Client: The target is quinol monooxygenase from Oxalobacteraceae: MLVFSVTLTAKPDAGPALIELAAMLAPLSRAEPGCIRYDFLQSPHTPNKFVFFELWKSRADLDEHFQTSHFKTLAEQLPALIDGEAEAVSYETEGPKPGF

The starting nanobody is: EVQLLESGGGLVQPGGSLRLSCAASGFDLRDYSMSWVRQAPGKGPEWVSGIDGFIGKTYYARSVKGRFTISRDNSKNTLYLQMNSLRAEDTAVYYCARHRPSLFVKNWESNIDYRGQGTLVTVSS

In silico complex, binder last:
């Protein structure tokens, strides 16, 4: 399993547009066969900070996600809405286990 | 440990070709955007070409577009720069550079966290 995390800083006043873009495209990502989890999250203390938190069955499934039209739409529109880079990290994991 | 090892530099005549290689270890090239940066004697660094890690889209400085091709072989974890129609102004030390993890790169001149030791390319008659 693969955890994929993308951290974003929205430009001033771009938060609503970013939320709308993610709301439109996230259901399409969740419908992909390889997608286990796809969350778009906002920091309560830093309102212009957002995170995509994703869980994929494999790296091959994440690679297929990058070839979808909805991902390409996100990648085309996102740069205009954010300051700095879309910081992205991935982690290989055996899968979800109870925390305790 | 992250390592970047450039090779393939040398002396070449104008109009000639070289292929530079960058062997990466300690990380997967697919996870990172990568660049070639060059530094000519007495000048500052100049970004040459980049490839984003996730989408694999390629980008070129105007000075090299149409002459240079960046590519990667993910099975060998190796980045390449094919340089054709070489000119005297291409003479520089060429560095392979890794960008900090990002879905895409907005500014190719920033967010470099690792750079190799470089390989010298000399274009001379």
């Amino acid at each position: 399993m693969l955890v994929f995390s993308v951290t974003l800083t929205a430009k001033p006043d771009a938060g609503p547009a970013l939320i709308e873009l993610a709301a439109m495209l996230a259901p399409l990502s969740r419908a992909e066969p390889g997608c286990i989890r796809y969350d778009f999250l906002q920091s309560p203390h830093t309102p212009n900070k957002f995170v995509f938190f994703e869980l994929w069955k494999s790296r091959a499934d994440l690679d297929e996600h990058f070839q979808t039209s909805h991902f390409k739409t996100l990648a085309e529109q996102l740069p205009a809405l954010i300051d700095g880079e879309a910081e992205a990290v991935s982690y290989e994991t055996e899968g979800p286990k109870p925390g305790f | 440990e992250v390592q970047l090892l450039e090779s393939g530099g040398g002396l070449v005549q104008p109009g000639g070709s070289l292929r530079l290689s960058c062997a990466a270890s300690g990380f997967d090239l697919r996870d990172y955007s990568m660049s070639w940066v060059r530094q000519a004697p007495g000048k500052g660094p100049e970004w040459v070409s980049g490839i984003d890690g996730f989408i694999g889209k390629t980008y070129y400085a105007r000075s090299v577009k149409g002459r240079f091709t960046i590519s990667r072989d993910n099975s060998k974890n190796t980045l390449y720069l094919q340089m054709n129609s070489l000119r005297a102004e291409d003479t520089a030390v060429y560095y392979c550079a890794r960008h900090r993890p990002s879905l895409f790169v907005k500014n190719w001149e920033s967010n470099i966290d690792y750079r190799g030791q470089g390989t010298l390319v000399t274009v001379s008659s």

Consultant: None of these binders has been made or tested, so all structures and binding effects are predictions.

Client: Numbering sequentially along each chain, the binder's S102 in CDR3 hydrogen-bonds to the backbone of target A86. What does S102Y do?

Consultant: The predicted effect is negative, and the variant has no reliable placement on the target. Tyrosine may be too bulky so near the target's backbone.

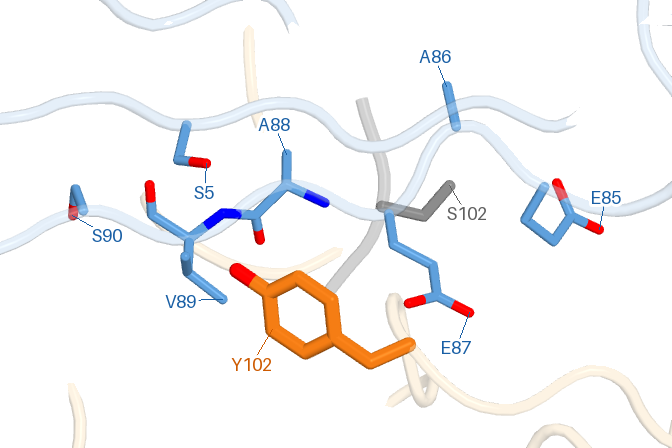
S102Y overlaid on the earlier pose near target A86 and E87, with the old side chain gray, the new one orange and target residues blue. Throughout, dashed lines are the polar contacts of just the one model drawn; the discussion ignores those that don't recur across predictions.

Client: F104 in CDR3 rests against target L78, P79, I82 and A86. What about F104A?

Consultant: Its predicted effect is negative, with no dependable binding arrangement. Alanine is probably too small to cover this nonpolar patch.

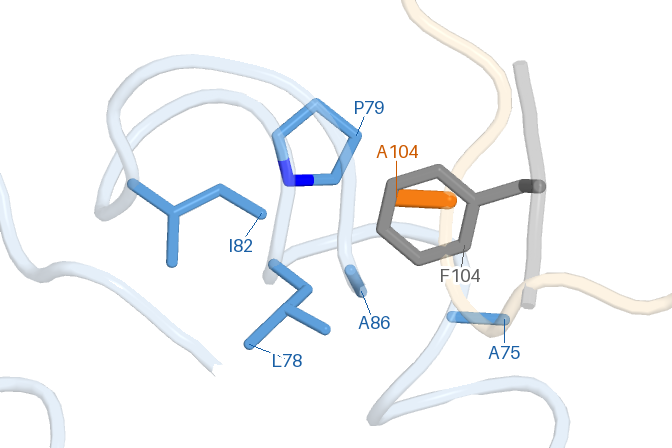
F104A beside target L78, P79, I82 and A86.

Client: And F104H, at the same patch?

Consultant: Here too the predicted effect is negative, and the docking is uncertain. Histidine keeps a ring, but its polarity likely suits these neighbors poorly.

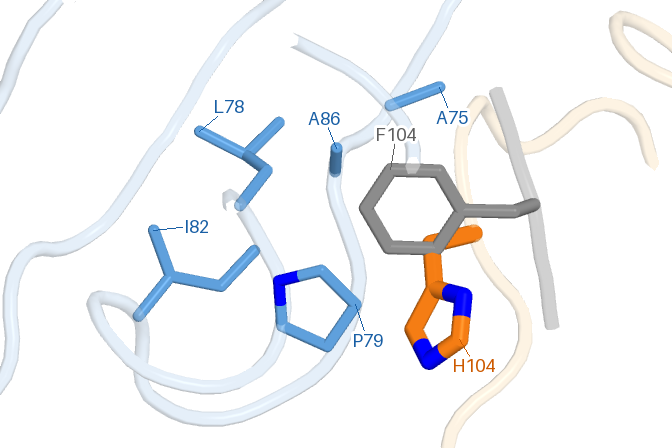
F104H beside target L78, P79, I82 and A86.

Client: F54 in CDR2 contacts target F4, F66 and A88. What if F54D comes with S102K, at the serine bonded to target A86?

Consultant: The pair has a negative predicted effect and leaves the complex poorly defined. Burying a charge among aromatic rings could be costly, as could losing the serine's bond, but their shares can't be separated.

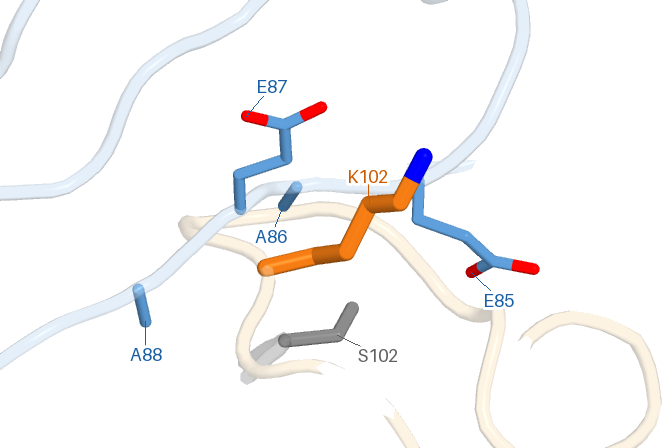
S102K overlaid on the earlier pose near target E85, A86 and E87.

Client: P101 in CDR3 touches target V89 and shares a backbone hydrogen bond with target A88. How does P101L fare?

Consultant: The effect is predicted to be negative, and no clear binding mode emerges. Proline's rigidity may hold the loop in shape against the target's strand.

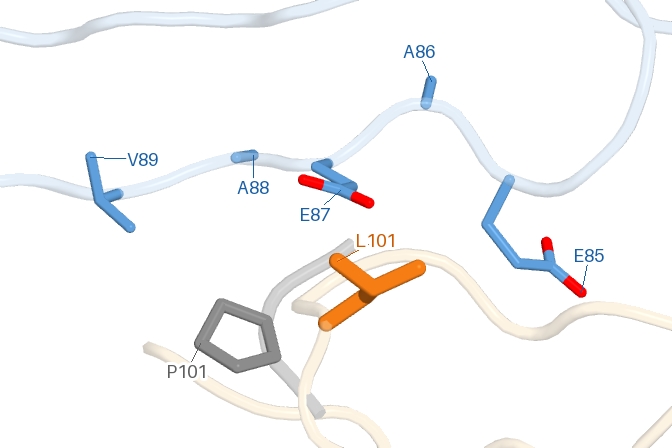
P101L overlaid on the earlier pose near target A88 and V89.

Client: What about F104R with N111R? In CDR3, F104 covers the nonpolar patch and N111 grazes target E85.

Consultant: Together their predicted effect is negative, without a trustworthy placement, so the starting nanobody remains the best design so far. A charge on the nonpolar patch is a plausible cause, though neither swap is isolated.

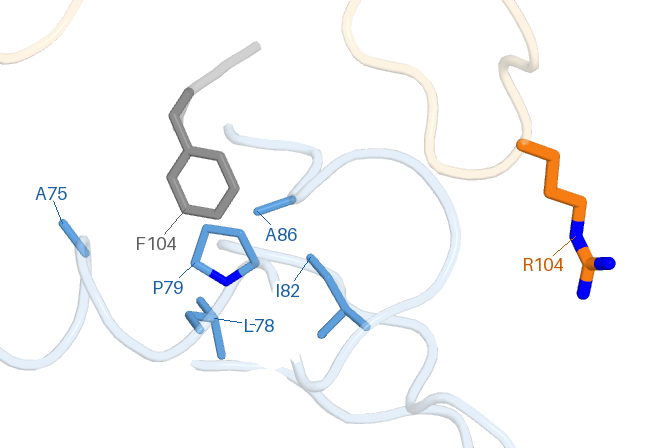
F104R overlaid on the earlier pose near target L78, P79 and I82.

Client: Also in CDR3, N107 brushes target E85, while E109 has no lasting target contact. What do N107D and E109L do together?

Consultant: The predicted effect is neutral, and the pair is not kept. D107 still brushes target E85 and L109 finds no partner. Elsewhere, binder R30 loses its salt bridge to target D63 but also its closeness to the like-charged target R59.

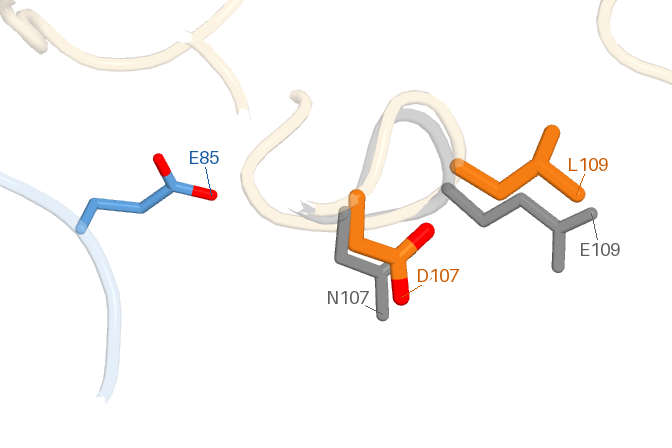
N107D and E109L with target E85.

Client: And N107D alone, from that same light contact with target E85?

Consultant: Its predicted effect is positive, making this the best design so far. D107 still only skims E85, but binder F54 gains contact with target V89, and binder L103 with target F66. An acid beside an acid offers no obvious attraction, so the benefit may come through loop shape. E109L apparently cancels it in the paired variant.

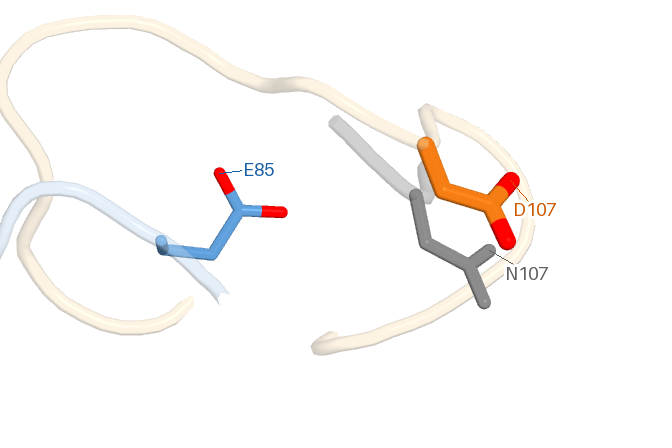
N107D with target E85.

Client: I55 in CDR2 leans on target F71. What happens with I55L?

Consultant: Predicted binding is essentially unchanged, so isoleucine stays. Leucine reaches both F66 and F71 on the target, while binder F54 loses target V89. Similar-sized aliphatic side chains seem interchangeable here.

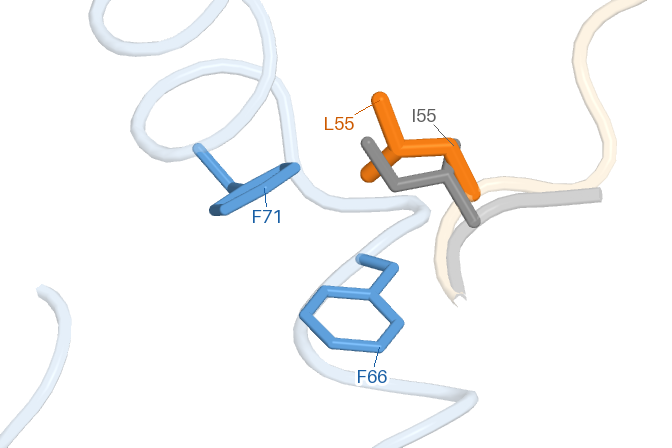
I55L beside target F66 and F71.

Client: What if I55F replaces that isoleucine against target F71?

Consultant: The predicted effect is strongly negative, with no convincing docked arrangement. Since leucine is tolerated, the larger, rigid ring probably lacks room against the target's helix.

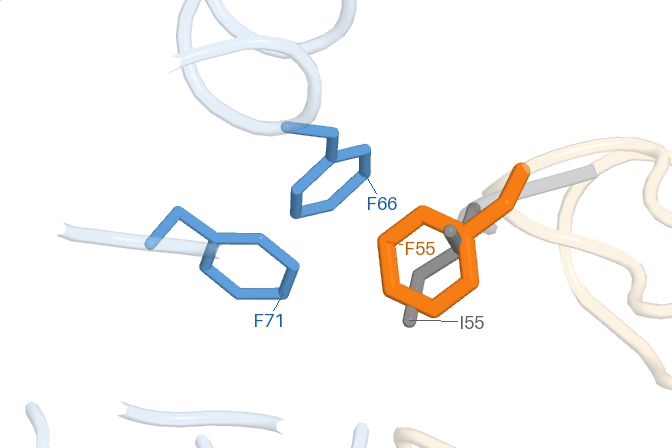
I55F beside target F66 and F71.

Client: Binder F54 now lies against target F4, F66, A88, V89 and S90. How about F54L?

Consultant: That swap has a negative predicted effect. Leucine retains only target F66, and in CDR1, R30 and D31 lose contacts with target R59, including a salt bridge. Some contacts form elsewhere, but the broad ring seems necessary to span this surface.

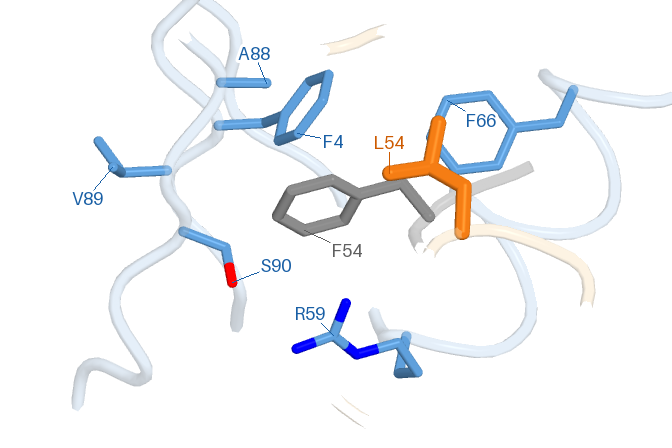
F54L among target F4, F66, A88, V89 and S90.

Client: M34 in CDR1 makes no stable target contact, and N111 in CDR3 just reaches target E85. What of M34T with N111T?

Consultant: The predicted effect is strongly positive, and both join N107D in the best design so far. T111 settles against target E85, while T34 stays off the interface. Closer packing or an internal adjustment of the nanobody could contribute, but neither swap can take the credit alone.

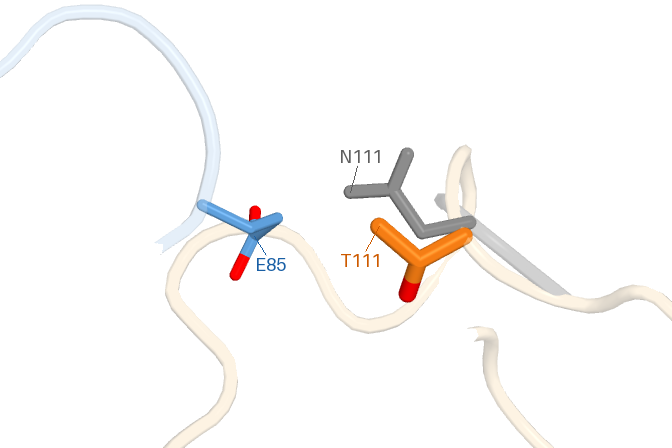
N111T beside target E85.

Client: V105 in CDR3 also lightly touches target E85. What does V105H bring?

Consultant: A negative predicted effect. Binder H105 and S102 both engage E85, but binder T111 loses it, and binder K106 loses packing against target P79 and I82. Histidine may displace a more favorable loop arrangement.

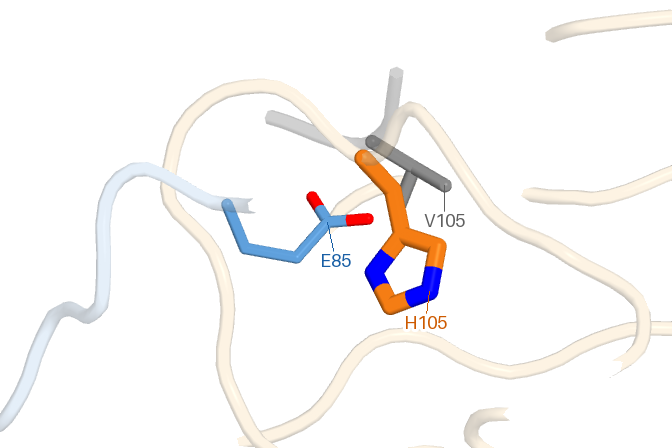
V105H beside target E85.

Client: L103 in CDR3 nestles among target F4, F66 and F71, with a backbone hydrogen bond to target A86. What about L103K?

Consultant: The predicted effect is large and negative, and the binder's position becomes uncertain. Lysine would likely bury an unpaired charge in an aromatic pocket.

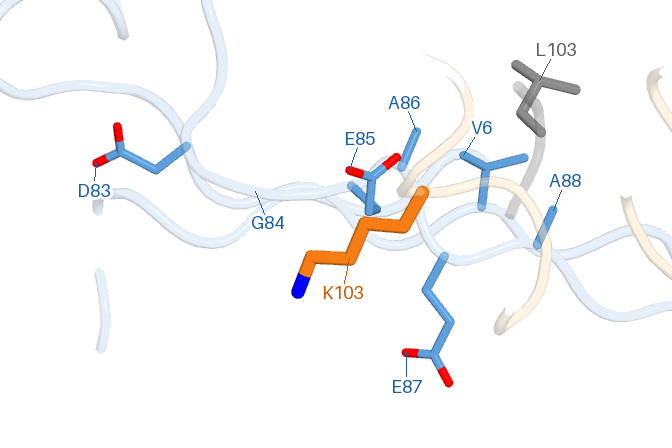
L103K overlaid on the earlier pose near target V6, E85, A86 and A88.

Client: Binder F104 currently touches target A75, L78 and P79. How does F104L compare?

Consultant: It comes out neutral in predicted effect, so phenylalanine stays. Leucine keeps only target A75, while binder S102 gains a hydrogen bond to target E85 and binder L103 reaches target A88. Alongside the earlier variants, this suggests nonpolar bulk matters more than a ring.

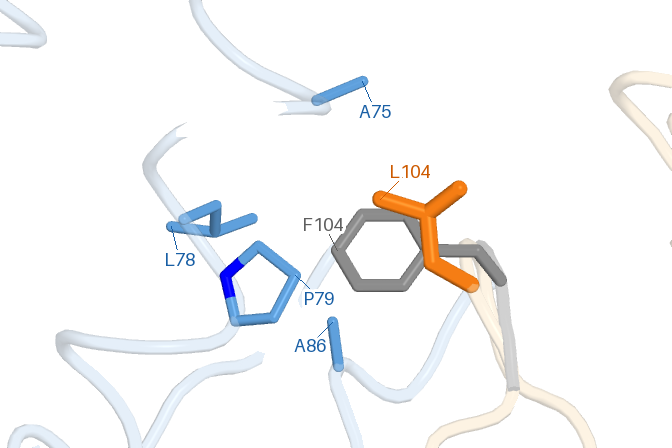
F104L beside target A75, L78 and P79.

Client: D52 in CDR2 has no persistent contact with the target. What does D52L do?

Consultant: The effect is predicted to be positive, and this becomes the best design so far. L52 makes no steady target contact either. Binder F104 shifts from target L78 and P79 to F71, and binder K106 loses packing on target I82. These contacts don't explain the gain, though removing a charge near the nonpolar CDR2 tip might help.

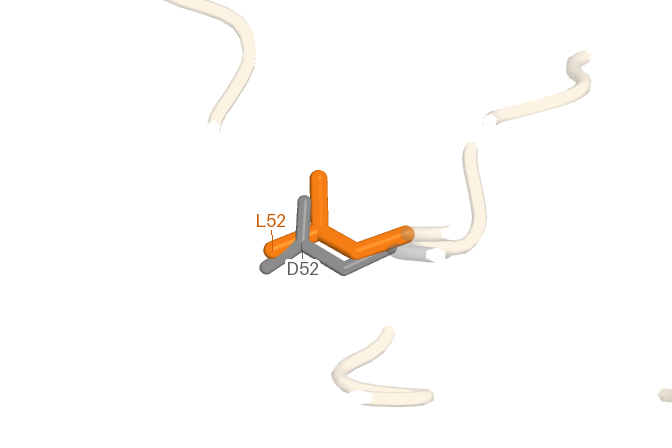
D52L, with no target residue close enough to draw.

Client: Binder I55 now contacts target F66 and F71, and binder F104 contacts target F71 and A75. What about I55F with F104R?

Consultant: Their predicted effect is strongly negative, with no reliable complex, and neither is kept. I55F alone is already damaging in an earlier variant, probably through crowding, and arginine's share is unknown.

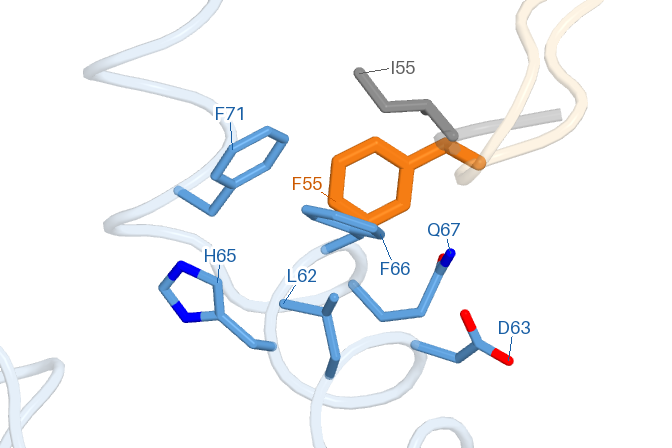
I55F overlaid on the earlier pose near target F66, Q67 and F71.

Client: Which design is best overall?

Consultant: The one carrying M34T, D52L, N107D and N111T. Their combined predicted effect is strongly positive against the start, and the interface is modelled with confidence. Its sequence is: EVQLLESGGGLVQPGGSLRLSCAASGFDLRDYSTSWVRQAPGKGPEWVSGILGFIGKTYYARSVKGRFTISRDNSKNTLYLQMNSLRAEDTAVYYCARHRPSLFVKDWESTIDYRGQGTLVTVSS

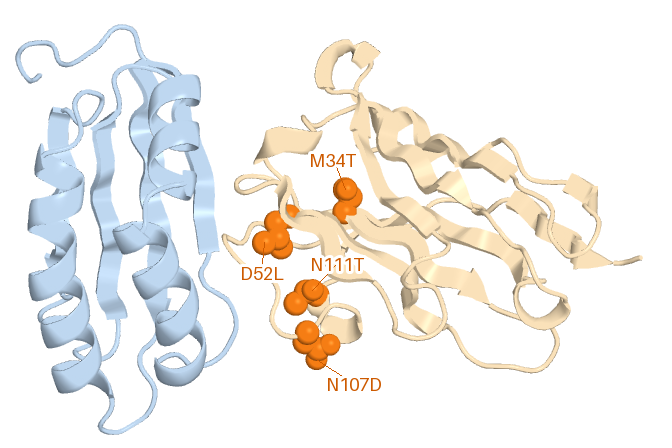
The final complex, with the target pale blue, the binder pale orange and side chains that differ from the start as orange spheres.

Client: What does this target want from a binder?

Consultant: The predictions favor a nonpolar core against target F4, F66 and F71. On the binder, that means phenylalanine at 54, a medium aliphatic side chain at 55, leucine at 103, and phenylalanine or leucine at 104. Around this core, binder L103 pairs its backbone with target A86, binder K106 hydrogen-bonds to the backbone of target P79, I82 and G84, and binder D31 forms a salt bridge with target R59.

They also favor keeping the binder's P101, S102 and V105, and adding L52, D107 and the T34 and T111 pair, all at or beyond the edge of the interface. They disfavor charge in the core, a smaller residue at 54, a tiny or polar one at 104, and bulky rings at 55, 102 or 105.